Engineer: This site on bacterial phosphoribosyl-ATP pyrophosphatase mixes greasy helical surface with charged side chains. How does a small helical binder cover the one while accommodating the other?

The target is: MLSDLYEEIKLRKTQPKEGSYTNYLFEKGLDKILKKVGEETTEVVIAAKNNNEELISEITDLTYHLLVLLAEKDIPLEDIKQELQSREGKLSKTSDRKEINDL

The starting minibinder is: SSPSDRRIILRIFDLIMELIAAALNGNSKSEIRSYFREFLEAIPELAESDDDDFFIEELEERLDRALQ

A model of the two together, with the target as the first chain:
């Protein structure tokens, strides 16, 4: 499912589609995409305190924009899968994130 | 993409996951805000422009209001 969505997003780069929001984001570039990621992440945190329907909606929006970011930077989805597998079953604390950044 | 960009993006993904988990698990407002600030500080490391400061402040204020 996410792989299919990511392939469709990448197709908009090579096969642009008139009226496509994805193409609008690629045309605006990295800083716009990052602004959207920041905004949607904020909405997810807020929605987590509200209700599940709002949370699902905001997570869906965040997920989409994260995939656009990956496509903008040409990062294979496999890189994200490998990182998630290395962290499976563990939620990092701040100290754990420092270890990642010390590579 | 460059190795430093890849590392920054992976860090952003990790911070988002931590932030969502903290919010869902009912962690303290202080813990949620701490992850949120780390997330917001990672964004300019990837950005092409230096004009993001007011945007970041706006998002912090929005979260603070919602966490009250």
């Amino acid at each position: 499912m996410l792989s299919d969505l990511y392939e469709e997003i990448k197709l908009r780069k090579t096969q642009p589609k008139e009226g496509s929001y994805t193409n609008y984001l690629f045309e605006k570039g990295l800083d716009k995409i990052l602004k959207k990621v920041g905004e949607e992440t904020t909405e997810v945190v807020i929605a987590a305190k509200n209700n599940n329907e709002e949370l699902i909606s905001e997570i869906t929006d965040l997920t989409y924009h994260l995939l656009v970011l990956l496509a903008e930077k040409d990062i294979p989805l496999e890189d994200i899968k490998q990182e998630l597998q290395s962290r499976e079953g563990k939620l990092s604390k701040t100290s754990d994130r420092k270890e990642i950044n010390d590579l | 993409s460059s190795p430093s960009d890849r590392r920054i993006i992976l860090r952003i993904f990790d911070l988002i996951m931590e932030l969502i988990a903290a919010a869902l698990n009912g962690n303290s407002k202080s813990e949620i805000r701490s992850y949120f600030r780390e997330f917001l500080e990672a964004i300019p490391e990837l950005a092409e422009s230096d004009d993001d400061d007011f945007f970041i402040e706006e998002l912090e204020e929005r979260l603070d209001r919602a966490l009250q």

Analyst: Mutants let us probe that, though every structure and binding outcome here is predicted, not measured. Mutations are always in the binder, and the residues they touch belong to the target.

Engineer: What about Ser1 to Ala, Arg11 to Ser and Ile20 to Arg? Ser1 touches the target's Lys73, Ile20 meets Val44, and Arg11 has no steady partner.

Analyst: The mutant ranks far lower than the start, with no reliable placement on the target. Arginine may put charge into a greasy patch, though the mutations cannot be separated.

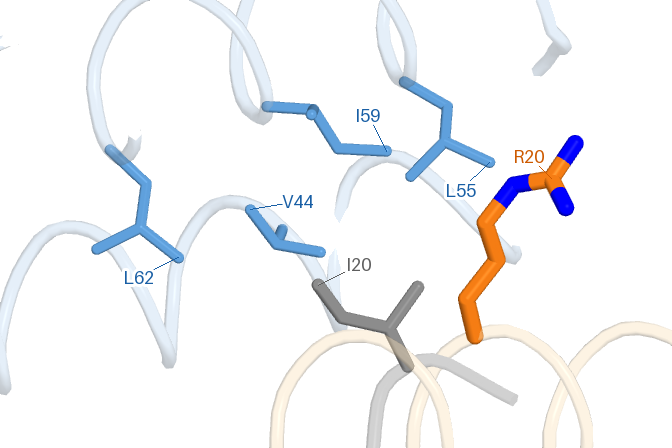
Ile20 to Arg near target Val44, Leu55 and Leu62, with the old side chain gray, the new orange and target residues blue. These views use one predicted model apiece and draw its polar contacts as dashes; the text counts only contacts that most of the models share.

Engineer: And Tyr35 to Ile with Phe55 to Thr? Tyr35 lacks a stable contact, while Phe55 lies across the target's Lys35, Gly38 and Glu39.

Analyst: A large predicted loss. Neither new residue engages, and the binder shifts. Glycine leaves a hollow that a ring can cover but threonine probably cannot.

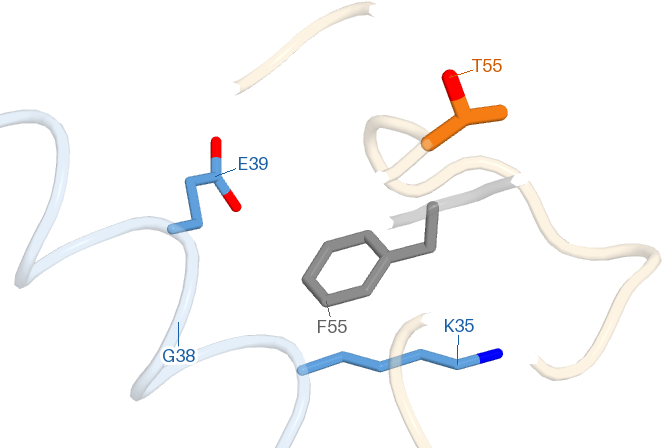
Phe55 to Thr beside target Lys35, Gly38 and Glu39.

Engineer: Take Phe36 to Leu, Glu48 to Arg and Leu59 to Val. Phe36 touches Thr42, Glu48 meets Leu30 and Asp31, and Leu59 covers Gly38 and Glu39.

Analyst: The modelled interface deteriorates sharply, leaving the binder's position uncertain. Shrinking two nonpolar side chains plausibly loosens the fit against that target helix.

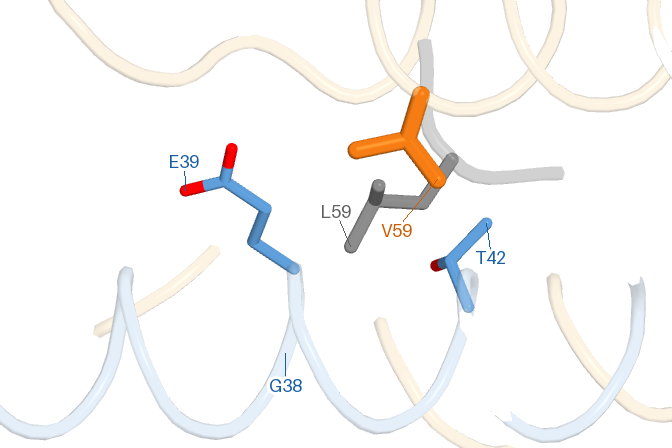
Leu59 to Val beside target Gly38, Glu39 and Thr42.

Engineer: How about Asp5 to Tyr and Asp14 to Thr? Asp5 forms a salt bridge with Lys73, and Asp14 with Arg87, close to the like-charged Glu83.

Analyst: That is expected to hurt badly. Tyr5 still touches Lys73 and Thr14 hydrogen-bonds to Arg87, but both salt bridges go, apparently without enough compensation.

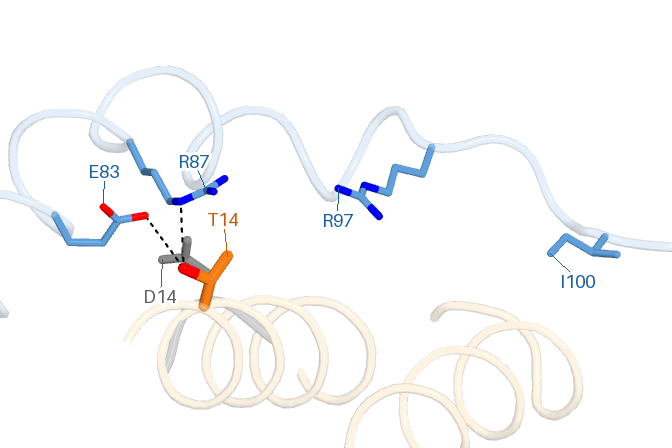
Asp14 to Thr near target Glu83 and Arg87.

Engineer: Consider Leu10 to Phe, Ile16 to Val and Phe39 to Tyr. Leu10 rests on Glu83, Ile16 on Thr41 and Leu66, and Phe39 on Val37, Gly38 and Thr41.

Analyst: It ranks much lower, without a trustworthy pose. Burying tyrosine's hydroxyl could be costly, as could trimming Ile16 or enlarging Leu10.

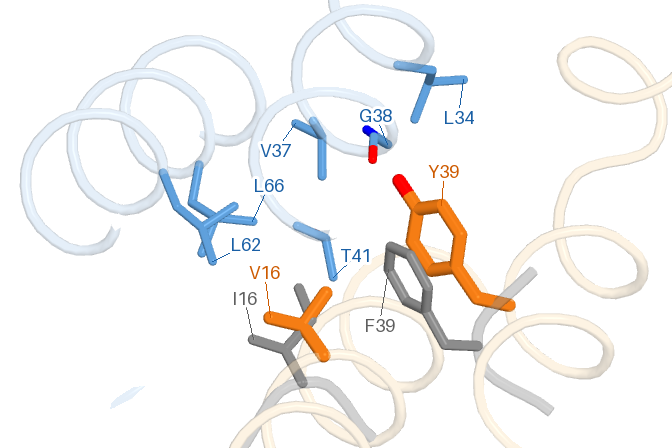
Phe39 to Tyr and Ile16 to Val near target Val37, Gly38, Thr41 and Leu66.

Engineer: What if Phe39 goes to Met, with Leu19 to Val and Leu24 to Ile? Those leucines contact Val45 and Ala48, respectively.

Analyst: The predicted loss is large. Met39 keeps only Thr41, while Val19 and Ile24 just graze their partners. All remain hydrophobic, which suggests that shape and reach matter too.

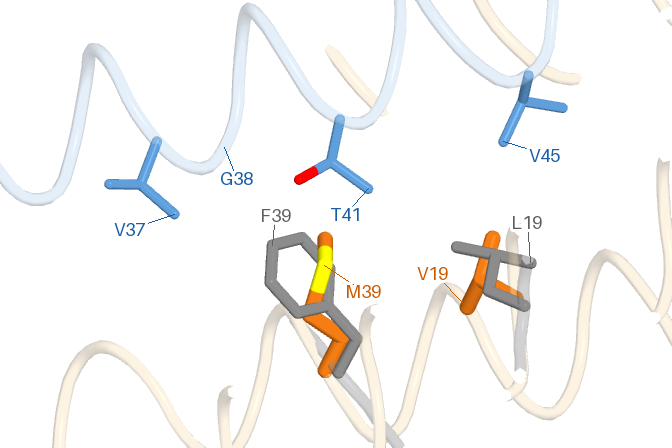
Phe39 to Met and Leu19 to Val near target Val37, Gly38, Thr41 and Val45.

Engineer: And Tyr35 to Arg with Ile43 to Thr? Of the originals, only Ile43 has a steady partner, the target's Leu34.

Analyst: This mutant ranks far lower and finds no dependable arrangement. Threonine, smaller and more polar, probably covers leucine poorly.

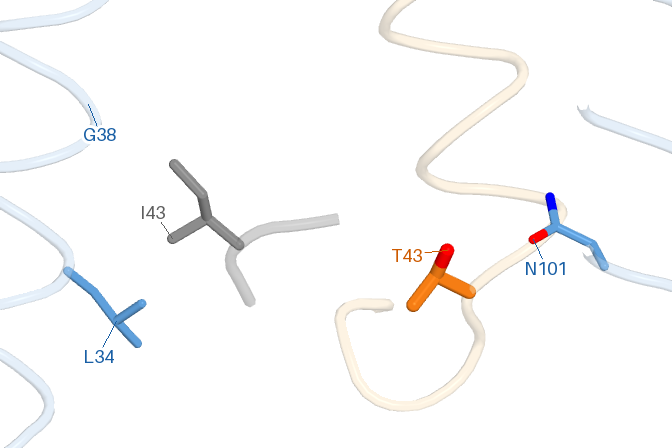
Ile43 to Thr, laid onto the earlier pose, near target Leu34 and Gly38.

Engineer: What of Ile9 to Glu and Glu18 to Tyr? Ile9 sits against Lys73 and Ile75; Glu18 makes no lasting contact.

Analyst: These are expected to hurt greatly, and no convincing complex emerges. Despite the nearby lysine, the spot is largely nonpolar and may not tolerate a carboxylate.

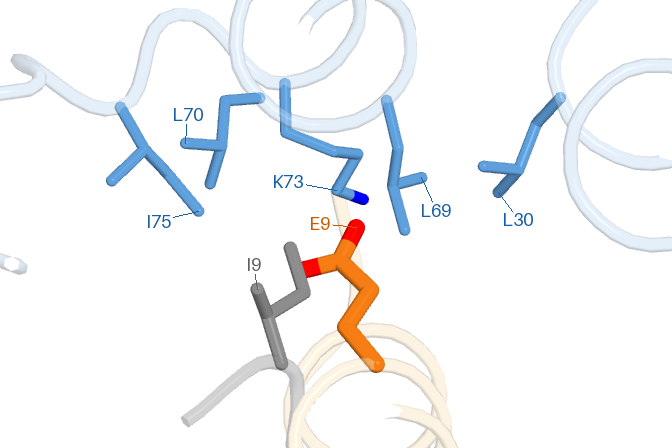
Ile9 to Glu among target Leu69, Leu70, Lys73 and Ile75.

Engineer: Suppose we combine Arg11 to Tyr, Asp14 to Ser and Leu59 to Val. That alters an unengaged arginine, Arg87's partner and the cover over Gly38 and Glu39.

Analyst: The modelled interface deteriorates severely, and the pose is unresolved. Serine offers neither charge nor much packing surface, and valine may fall short of the target helix.

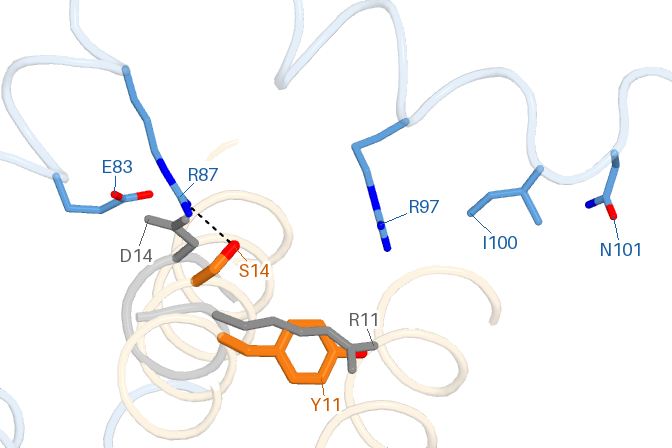
Asp14 to Ser and Arg11 to Tyr near target Glu83, Arg87 and Ile100.

Engineer: How about Ser49 to Arg with Leu59 to Tyr? Ser49's backbone hydrogen-bonds to Asp31, and Leu59 lies over Gly38 and Glu39.

Analyst: A heavy predicted loss. The binder moves, Arg49 only brushes the target's Lys35, and Tyr59 meets Glu39 and Thr42. The ring may not fit leucine's space, and the loop's hydrogen bonds to Asp31 disappear.

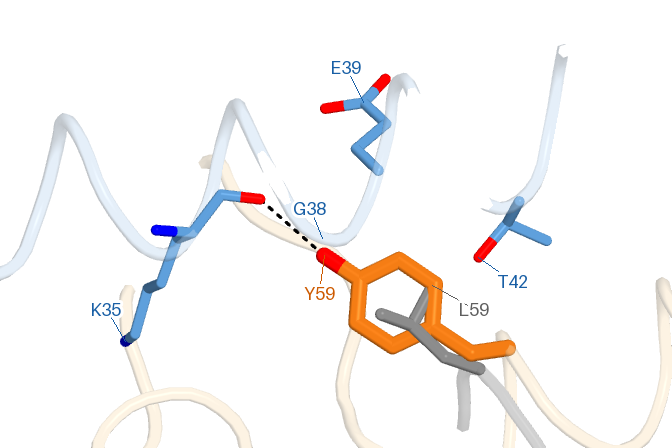
Leu59 to Tyr near target Gly38, Glu39 and Thr42.

Engineer: And Asp14 to Glu with Glu48 to Arg? Asp14 pairs with Arg87; Glu48 bonds to Asp31 through its backbone, despite their like charges.

Analyst: It ranks far lower. Glu14 stays near Glu83 but loses the salt bridge, Arg48 engages nothing, and the binder's Ser49 releases Asp31. Complementary charge seems insufficient without suitable geometry.

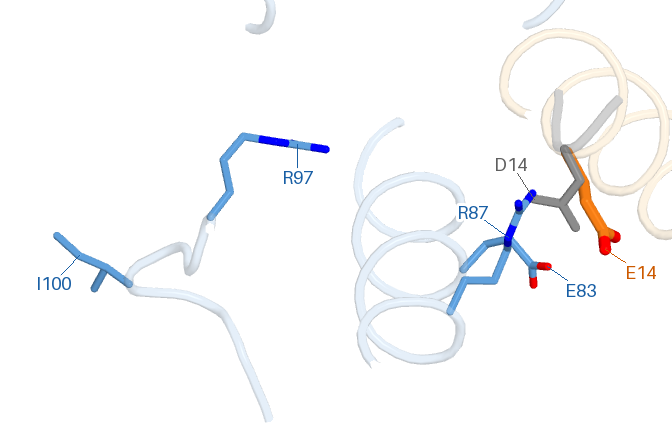
Asp14 to Glu near target Glu83 and Arg87.

Engineer: What about Phe39 to Ala and Leu67 to Asp? Phe39 spans Val37, Gly38 and Thr41, and Leu67 leans on Lys49.

Analyst: The predicted loss is severe, with no credible placement. Alanine probably leaves a cavity, and aspartate gives up packing along lysine's hydrocarbon stem.

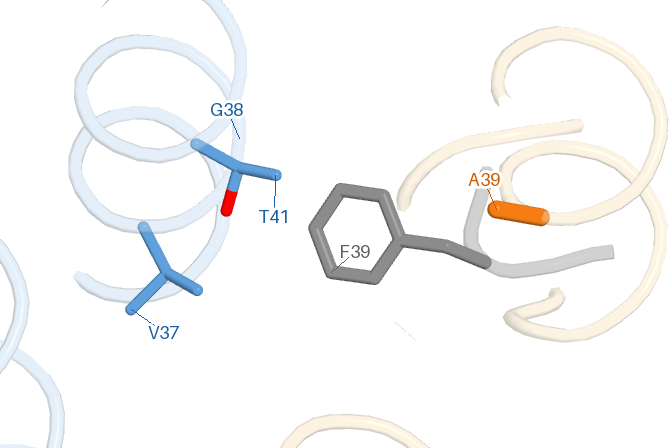
Phe39 to Ala beside target Val37, Gly38 and Thr41.

Engineer: Take Tyr35 to Arg, at that unengaged position, with Leu46 to Ile. Leu46 contacts the target's Leu34.

Analyst: The modelled interface deteriorates markedly. Arg35 finds no partner, Ile46 hardly reaches Leu34, and the binder's Glu48 lets go of Leu30 and Asp31. Branching nearer the backbone may spoil the fit.

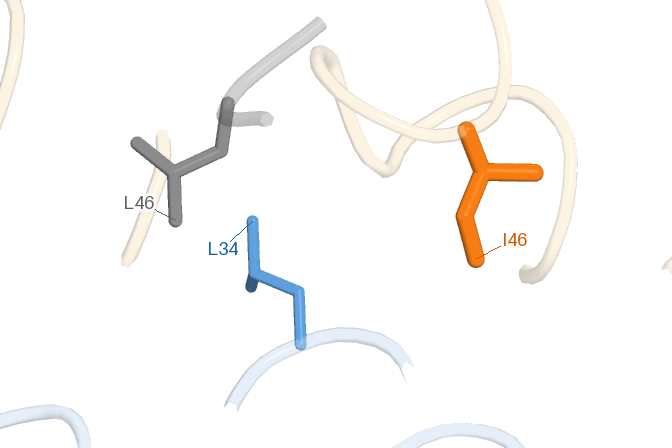
Leu46 to Ile beside target Leu34, with the old binder laid onto the new pose.

Engineer: And Ile9 to Val with Glu18 to Gln? Ile9 meets Lys73 and Ile75, while Glu18 has no regular partner.

Analyst: This ranks higher than the start and becomes the best design so far, so both mutations carry forward. Val9 nestles against Leu69 and Ile75, Gln18 has no steady contact, and the loop's backbone bonds to Asp31 go. A smaller hydrophobe may fit better, or removing a charge may help; the contacts don't settle it.

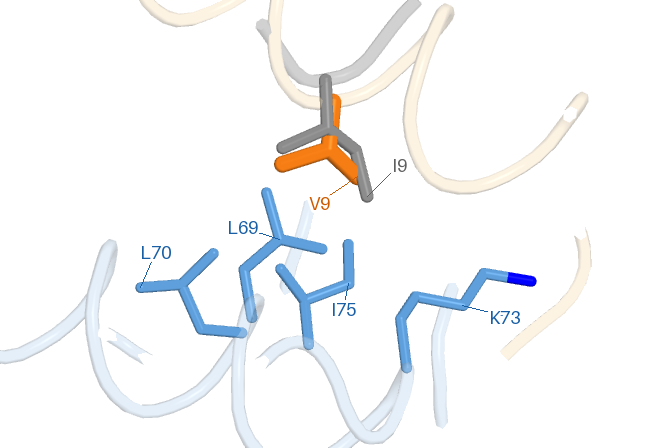
Ile9 to Val among target Leu69, Lys73 and Ile75.

Engineer: On that design, what about Arg7 to His and Leu24 to Gln? Arg7 is unengaged, and Leu24 touches Ala48.

Analyst: A predicted loss against the best design so far. His7 stays unengaged, and Gln24 only skims Ala48 and Leu55. An amide probably suits these nonpolar neighbours less well.

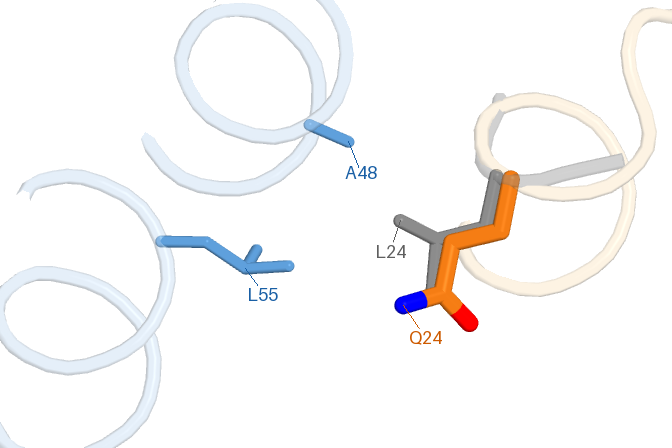
Leu24 to Gln near target Ala48 and Leu55.

Engineer: Consider Ser1 to Asp, Leu24 to Glu and Leu59 to Ala. Ser1 brushes Lys73, Asp74 and Ile75; the leucines still cover Ala48 and the Gly38–Glu39 stretch.

Analyst: These are expected to hurt substantially, and the pose becomes unreliable. Charging one hydrophobic contact while truncating another is a plausible cause.

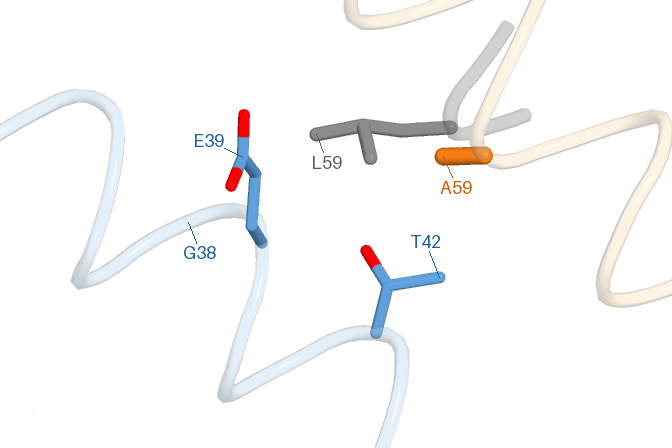
Leu59 to Ala near target Gly38, Glu39 and Thr42.

Engineer: How about Phe39 to Val, Glu45 to Met and Leu63 to Met? Here Phe39 touches Gly38 and Thr41, Glu45 meets Asp31 and Leu34, and Leu63 contacts Val45.

Analyst: The mutant ranks far lower. The binder shifts, Val39 scarcely reaches Thr41, and Met45 disengages. Met63 adds Thr42, but probably cannot offset the missing ring.

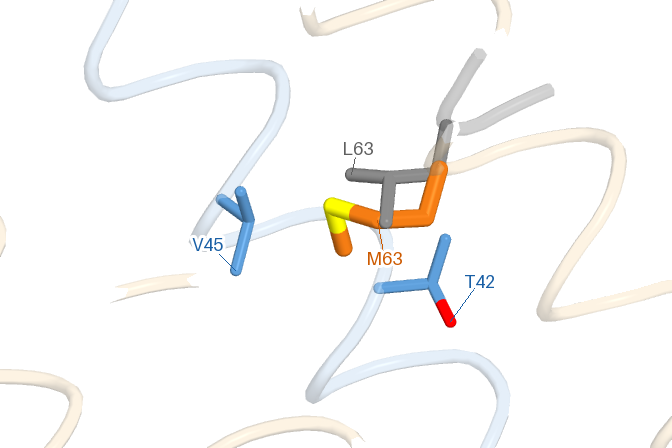
Leu63 to Met beside target Thr42 and Val45.

Engineer: And Leu15 to Ala, Leu24 to Ile and Ser34 to Asn? Only Leu24 has a steady contact, with Ala48.

Analyst: The modelled interface deteriorates greatly. Ile24 trades Ala48 for Leu55 as the binder moves, while Ala15 and Asn34 stay unengaged. Altered branching may contribute, but the contacts don't explain so large a drop.

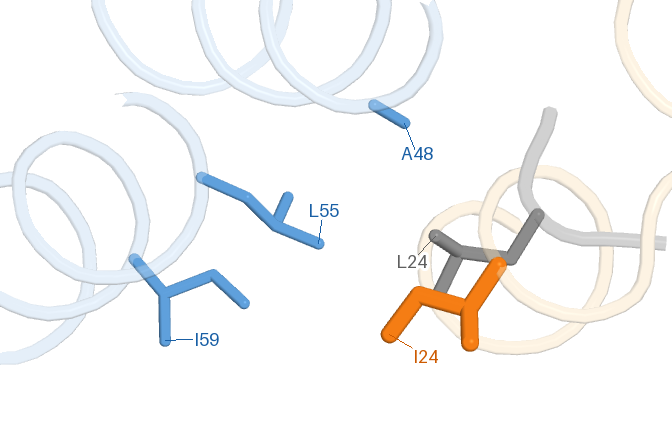
Leu24 to Ile near target Ala48, Leu55 and Ile59.

Engineer: What about Leu10 to Ile, Asp14 to Leu and Glu45 to Asp? Leu10 rests on Glu83, Asp14 pairs with Arg87, and Glu45 touches Asp31 and Leu34.

Analyst: A predicted gain over the best design so far, and all three are kept. Ile10 retains Glu83, Asp45 disengages, and Leu14 lies against Glu83, Arg87 and Ile100. The binder's Arg11 and Leu15 now reach Leu103 and Ile100. Packing may outweigh the lost salt bridge, which polar replacements apparently could not do, though no mutation is isolated.

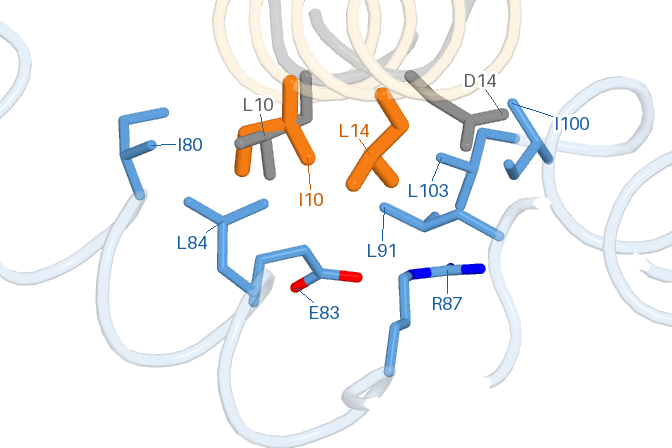
Asp14 to Leu and Leu10 to Ile near target Glu83, Arg87 and Ile100.

Engineer: Which design is best overall?

Analyst: That one, carrying Val9, Ile10, Leu14, Gln18 and Asp45. It ranks far higher than the start, with a confidently predicted interface.

Its sequence is: SSPSDRRIVIRIFLLIMQLIAAALNGNSKSEIRSYFREFLEAIPDLAESDDDDFFIEELEERLDRALQ

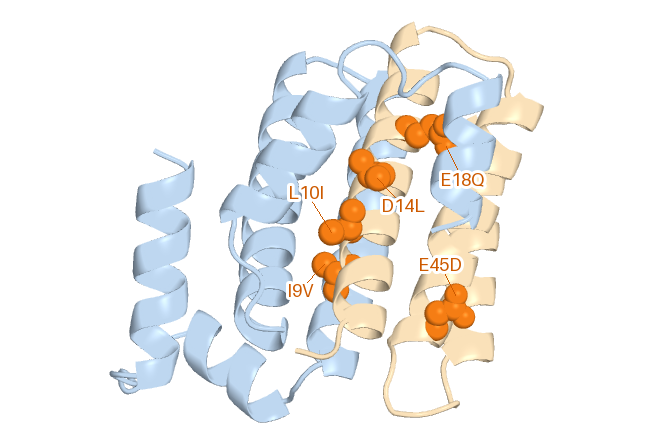
The whole final complex, target pale blue and binder pale orange, with side chains that differ from the start as orange spheres.

Engineer: So what does this target want from a binder?

Analyst: The predictions favor closely fitted hydrophobes, with the caution that mutations always come in groups. The binder's Phe39, Phe55 and Leu59 cover the target helix around Gly38. Ile43 and Leu46 meet Leu34; Leu19, Ile20 and Leu24 meet Val45, Val44 and Ala48; and Phe13, never mutated, touches Leu66, Leu70 and Ile80.

They also favor a small hydrophobe at binder position 9 and leucine at 14, where the target's charged side chains offer hydrocarbon stems to pack against. Nearby, the binder's Arg11, Leu15 and Gln18 engage the target's C-terminal stretch. Salt bridges join binder Asp5, Arg6, Glu38 and Arg62 to target Lys73, Asp79, Arg97 and Glu43, respectively.

The predictions argue against shrinking the aromatic anchors, putting polar groups into greasy patches, and assuming that leucine and isoleucine are interchangeable at every position.